Q: An arginine on one strand of the target, a SnoaL-like domain-containing protein from Mesorhizobium, meets both charged and aromatic binder side chains. What surrounds it?
Target sequence: MGSLDIAKEGYEAFSRGDMAKFMALCDDDIEWIYYGSVPWAGSFRGQGEVMRFFGILAGAVEIRAFGPDEFIVSEDDVAVTGRTSAQIRSSGAPYENRWAHFMKMRNGKLARFIGYDTTPLTA
Starting minibinder, 64 residues: MTKEQRIRIGSNNFVIQFDFLTDAIDAVKADDDLDDDERERRLAALRKELLDLIRDFVAFLDSQ

In silico complex, binder last:
């Protein structure tokens, strides 16, 4: 399974809430780093900590629409851009975000994930 | 200047280019006047620019 297919399966699994499938695509020792003025920003190592990342995300927003727009692949590198529409749980306010994700694959697994959300949650 | 301040400034620069390239890609996809070969050629060039931008931004973040 190529790097593009792994990335696409990851977004599909996330979008349907299949976290077991998503984690099966990840390396056991995955490095997951998220940037932005958002509560889920941080550095997360291993599948347990990545699950904590998703818990922070789910606790902060209710996602209404999520999806990739562009997949760009070069060898084991996958860059993906996309959008999220969500509702902020604490205020009910809308959150509209355009994001960039960078993934490095190793041995048919997602080994390193770096994400950036361009929209501050508290702005 | 703190790490957080450097990341904020670098992120502002990234967002300008990111928005431009993603908007340009959307415009090429929506341009009904392009034939398929020209559309794909333009998309390939923009996608390469976007990949390079994201790789450069990742390298910048890693250096902080």
């Amino acid at each position: 399974m190529g790097s593009l297919d792994i990335a696409k399966e990851g977004y599909e699994a996330f979008s349907r809430g299949d976290m077991a499938k998503f984690m099966a695509l990840c390396d056991d020792d995955i490095e997951w780093i998220y940037y932005g003025s958002v509560p889920w920003a941080g550095s997360f190592r291993g599948q347990g900590e990545v699950m904590r990342f998703f818990g922070i995300l789910a606790g902060a927003v209710e996602i209404r629409a999520f999806g990739p727009d562009e997949f760009i692949v070069s060898e084991d590198d996958v860059a993906v851009t996309g959008r999220t529409s969500a509702q902020i749980r604490s205020s009910g306010a809308p959150y509209e975000n355009r994001w960039a994700h960078f993934m490095k694959m190793r041995n048919g697994k997602l080994a390193r994930f770096i994400g950036y959300d361009t929209t501050p949650l508290t702005a | 200047m703190t790490k957080e301040q450097r990341i904020r400034i670098g992120s502002n620069n990234f967002v300008i280019q990111f928005d431009f390239l993603t908007d340009a890609i959307d415009a090429v996809k929506a341009d009904d006047d392009l034939d398929d070969d020209e559309r794909e050629r333009r998309l390939a060039a923009l996608r390469k620019e976007l990949l390079d931008l994201i790789r450069d931004f990742v390298a910048f973040l890693d250096s902080q």

A: That is the target's Arg98, on a sheet covered by two binder helices. The first helix lies over Arg98, Ala100 and Tyr116, the second over Ile72, Ala79 and Phe102. All structures and outcomes here are computed predictions, not measurements.

Q: In round one, do the binder substitutions p.Val15Glu and p.Ile54Met reduce binding?

A: No, predicted binding increases, and both carry forward. In the first helix, Glu15 keeps valine's packing and adds a hydrogen bond to target Tyr116. In the second, flexible Met54 reaches target Ala100 and His101. Either could be responsible.

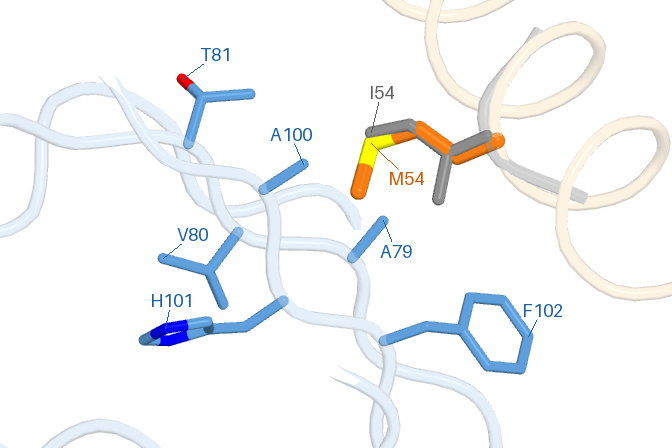
Binder p.Ile54Met near Ala79, Ala100 and His101, with the old side chain gray, the new orange and target residues blue. The close-ups each come from a single predicted structure, whose polar contacts are dashed; only those that persist from model to model count as bonds in the text.

Q: Do p.Ser11Met and p.Asp26Trp give the target a stronger partner than the running best?

A: No, a weaker one is predicted. Met11 adds packing on target Tyr35, but neutral Trp26 forfeits aspartate's salt bridges to target Arg83 and Arg98, probably the greater effect.

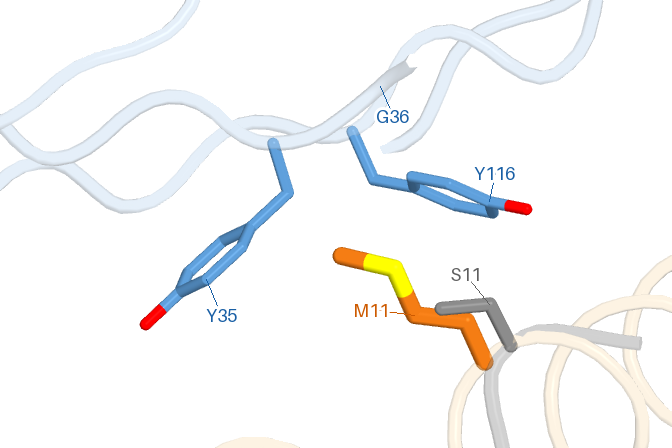
Binder p.Ser11Met near target Tyr35 and Tyr116.

Q: Does the binder bind better with p.Glu15Trp and p.Val58Tyr?

A: No, far worse in the prediction. Trp15 loses the hydrogen bond to target Tyr116, and Tyr58 leaves target Phe102 for Lys104 and Arg112. Binder Phe14 also loses its usual partners, suggesting that the bulky rings disturb the fit.

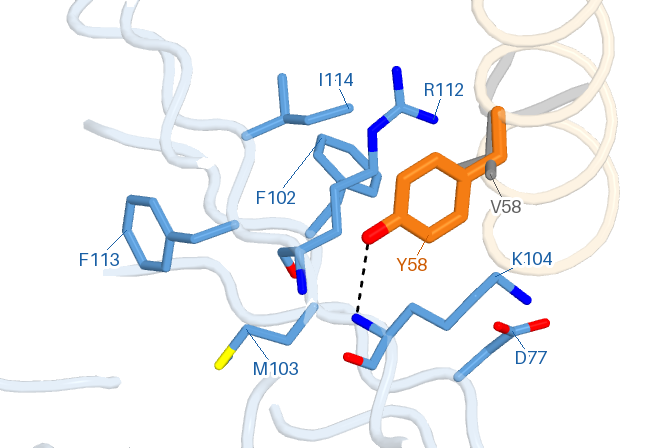
Binder p.Val58Tyr near target Phe102, Lys104 and Arg112, with the old binder overlaid on the new pose.

Q: Would p.Asp19Tyr and p.Phe20Tyr hurt how the binder sticks?

A: No, they should help, and both join the running best. Tyr19 trades a salt bridge with target Arg98 for packing on Arg98, Thr118 and Leu121, plus hydrogen bonds to Thr118 and the Arg98 backbone. Position 20 makes no lasting contact either way, so Tyr19 is the likelier cause, though it is not tested alone.

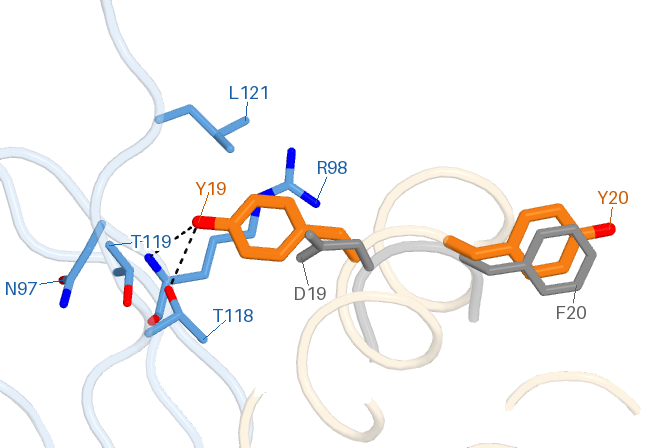
Binder p.Asp19Tyr and p.Phe20Tyr, with target Arg98, Thr118 and Leu121.

Q: Do p.Leu51Met and p.Leu61Phe reduce binding?

A: No, predicted binding holds, and the running best stays. Met51 extends from target Ile72 to Val73, Asp77 and Ala79, while Phe61 rests on target Tyr35 as leucine does. The wider contact brings no evident gain.

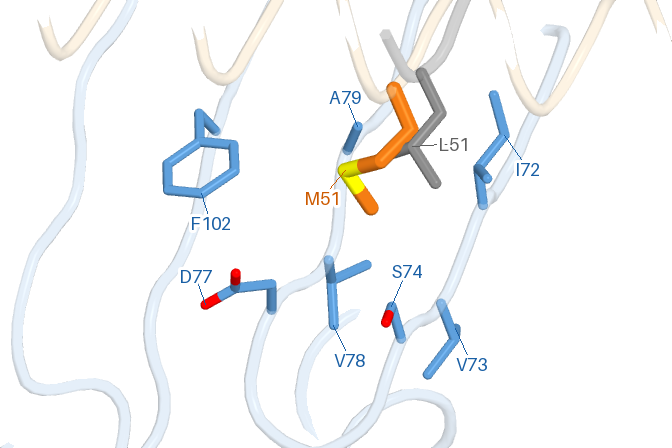
Binder p.Leu51Met near target Ile72, Asp77 and Ala79.

Q: Do p.Glu15Phe and p.Arg55Asn make a stronger partner?

A: No, a weaker one, as modelled. Phe15 cannot keep glutamate's hydrogen bonds to target Tyr116 and Thr119. Shorter Asn55 still bonds to target Ser74 but leaves Phe102. The binder shifts, again pulling its Phe14 off target Ala100 and Tyr116.

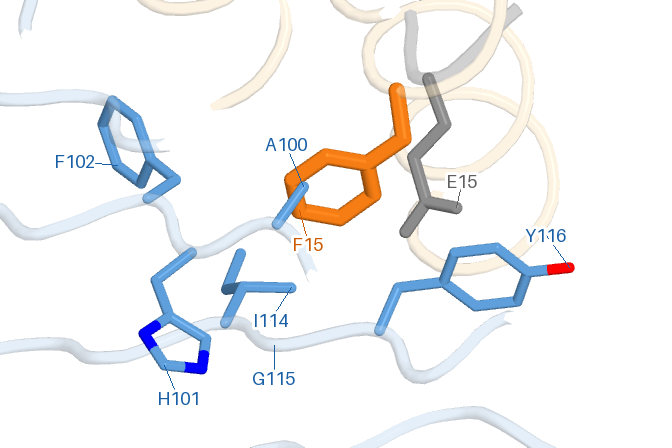
Binder p.Glu15Phe near target Ala100 and Tyr116, with the old binder overlaid on the new pose.

Q: Is binding better with p.Phe18Ala and p.Ile25Lys?

A: No, it is predicted to be far worse. Binder Phe18 normally lies against target Thr81, Arg98, Trp99, Ala100 and Thr118, and Ile25 against Glu70. The variant has no reliable placement, so its contacts are unknown, but losing that central ring is a plausible cause.

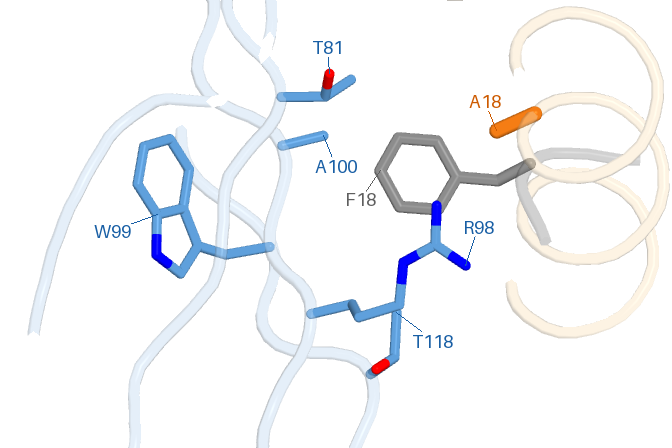
Binder p.Phe18Ala, with target Thr81, Arg98 and Ala100.

Q: Would p.Tyr19Phe and p.Leu50Ile hurt?

A: No, they are expected to help, and both are kept. Phe19 loses tyrosine's hydrogen bonds but still covers target Arg98 and Thr118, so the hydroxyl seems dispensable. Ile50 keeps target Ile72 and releases Thr81, while binder Met54 regains target His101. These contacts don't clearly explain the gain.

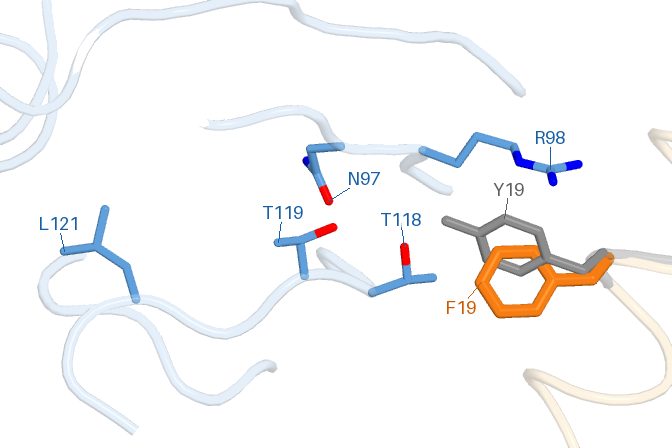
Binder p.Tyr19Phe near target Arg98 and Thr118.

Q: Do p.Arg47Leu and p.Leu51Asn reduce binding?

A: Yes, predicted binding falls sharply. Leu47 only grazes target Glu70, where arginine forms a salt bridge, and Asn51 sets a polar amide against greasy target Ile72. Binder Arg55 also loses its bridge to target Asp77. Both substitutions look chemically mismatched.

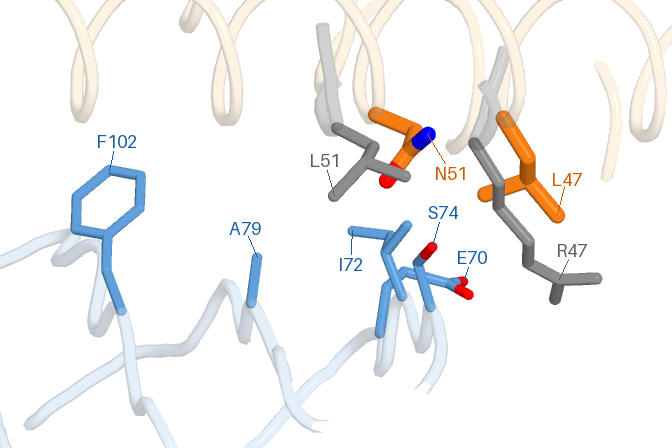
Binder p.Leu51Asn and p.Arg47Leu near target Ile72 and Glu70.

Q: Does the target gain a stronger partner from p.Ile7Thr and p.Phe18Tyr?

A: No, an equivalent one is predicted, so neither is kept. Thr7 loses hold of target Tyr35. Tyr18 preserves most of the ring's packing and hydrogen-bonds to the backbone of target Trp99, suggesting that either aromatic fits.

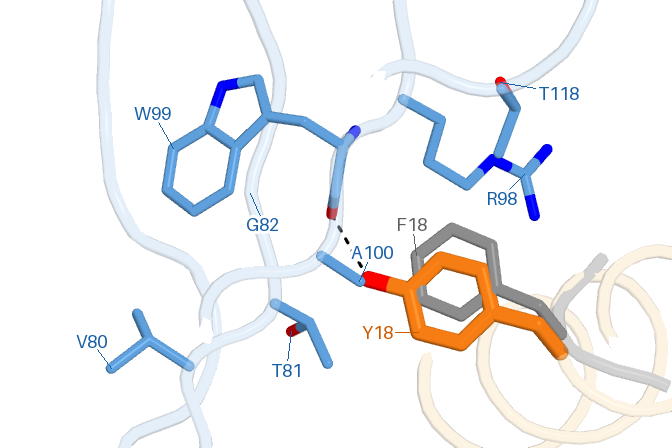
Binder p.Phe18Tyr near target Thr81, Arg98 and Trp99.

Q: Does the binder do better with p.Ser11Asn and p.Phe19Arg?

A: No, modelled binding is worse. Asn11 stays on target Tyr116, adding a backbone hydrogen bond. Arg19 bonds to the backbone of target Thr119 but abandons Arg98 and Thr118. Replacing a ring with positive charge near Arg98 may be the cost.

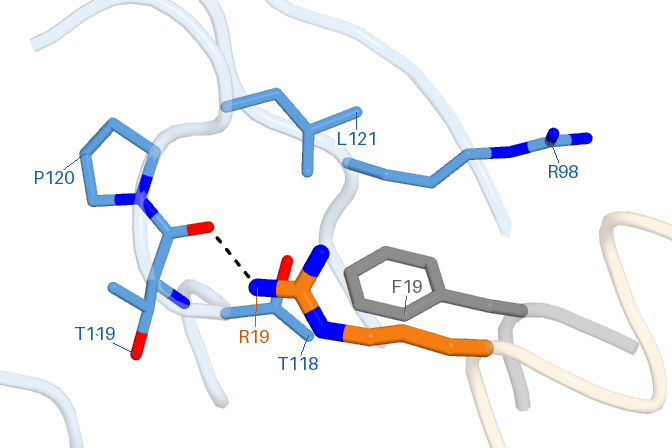
Binder p.Phe19Arg near target Arg98, Thr118 and Thr119.

Q: Would p.Ile7Met and p.Asp62Glu hurt?

A: No, likely no real effect on predicted binding, and the running best stands. Glu62 preserves the salt bridge to target Arg112. Met7, like threonine, loses target Tyr35, so that contact appears minor.

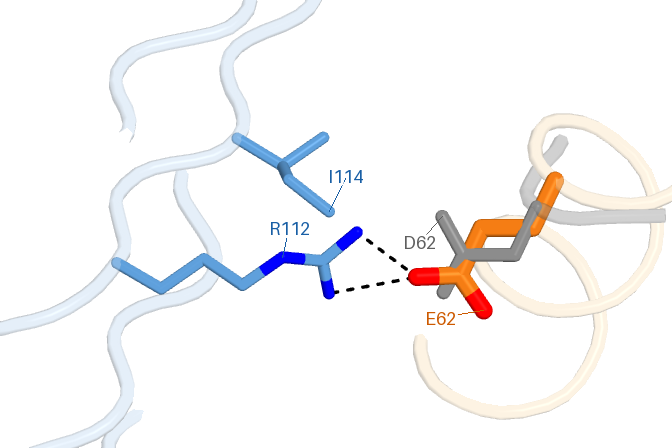
Binder p.Asp62Glu near target Arg112.

Q: Do p.Lys29Asp and p.Leu61Pro reduce binding?

A: Yes, greatly, according to the prediction. Asp29 replaces a salt bridge to target Glu70 with a like charge beside it. Pro61 scarcely reaches target Tyr35 and may also distort the end of the second helix.

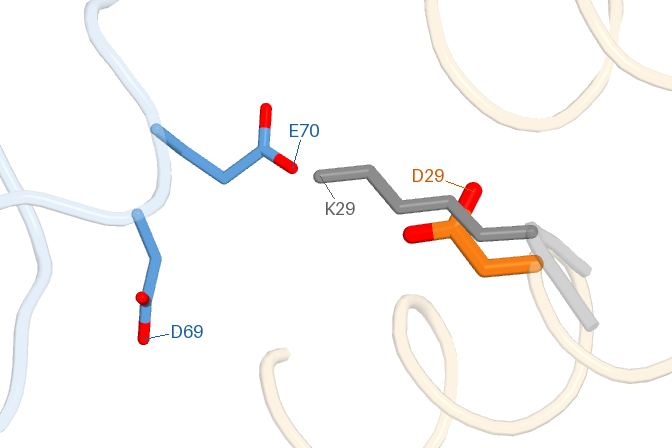
Binder p.Lys29Asp near target Asp69 and Glu70.

Q: Do p.Phe18Leu and p.Phe19Gly yield a stronger partner?

A: No, a much weaker one is expected. Leu18 only brushes target Thr81 and Ala100, and Gly19 hardly meets Arg98. Removing both rings strips much of the packing around Arg98, and glycine may loosen the helix.

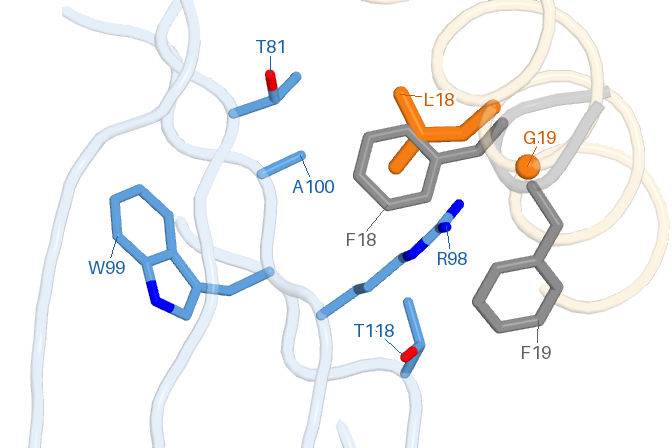
Binder p.Phe18Leu and p.Phe19Gly near target Thr81, Arg98 and Ala100.

Q: Is binding better with p.Arg47Lys and p.Arg55Gln?

A: No, it is predicted to be worse. Lys47 retains arginine's contacts with target Glu70 and Ile72. Gln55 stays on target Phe102 but loses the Ser74 hydrogen bond and Asp77 salt bridge, making it the likelier culprit.

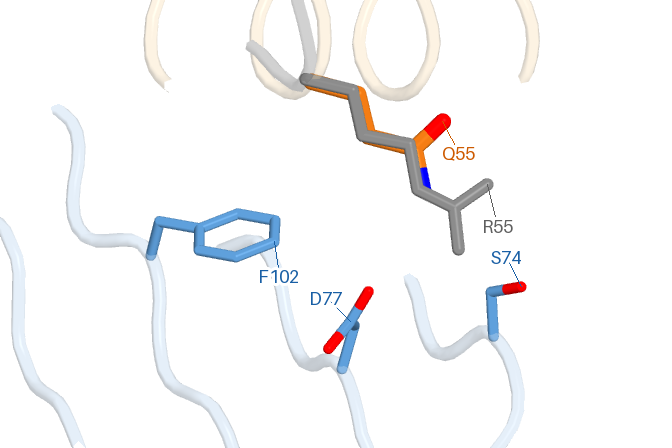
Binder p.Arg55Gln near target Ser74, Asp77 and Phe102.

Q: Would p.Leu51Trp and p.Leu61Met hurt?

A: No, little change is predicted, and neither is kept. Met61 still meets target Tyr35. Trp51 spreads from target Ile72 across Ser74, Asp77 and Phe102, while binder Arg55 loses its bonds to Ser74 and Asp77. The new packing may offset that loss.

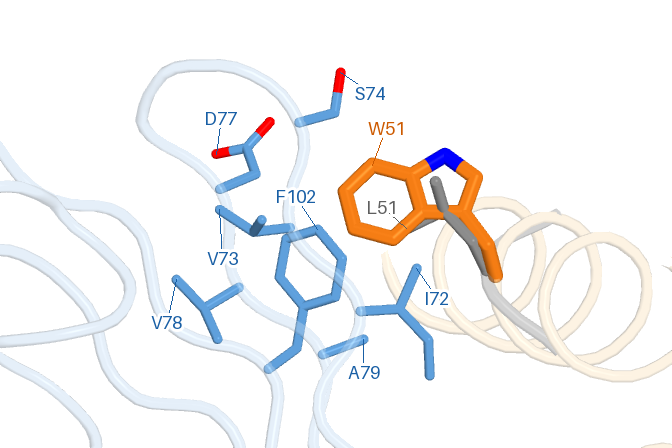
Binder p.Leu51Trp near target Ile72, Ser74, Asp77 and Phe102.

Q: Which design comes out best overall?

A: The one from round eight, carrying p.Val15Glu, p.Asp19Phe, p.Phe20Tyr, p.Leu50Ile and p.Ile54Met. It is predicted to bind far better than the start, with a confidently modelled interface.
Its sequence: MTKEQRIRIGSNNFEIQFFYLTDAIDAVKADDDLDDDERERRLAALRKEILDLMRDFVAFLDSQ

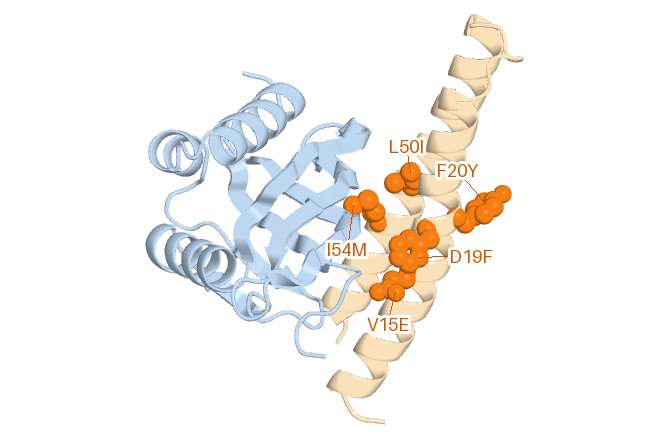
The final complex, with the target pale blue, the binder pale orange and side chains that differ from the start as orange spheres.

Q: What does this target want from a binder?

A: The predictions favor aromatic rings at binder positions 18 and 19, around target Arg98 and Thr118, with Glu15 bonding to target Tyr116 and Met54 lying over Ala79 to Phe102. They also favor complementary charges: acids at binder 26 and 62 facing target Arg83 and Arg112, and bases at 29, 47 and 55 facing target Glu70 and Asp77. Binder positions 51 and 61 accept several hydrophobic side chains, and 7 seems tolerant.

Substitutions come in pairs, so individual blame is inferred. Still, the predictions argue against shrinking the rings at 18 and 19, bulky aromatics at 15 or 58, positive charge at 19, an acid at 29, a polar residue at 51, proline at 61, and removing the charge at 26, 47 or 55.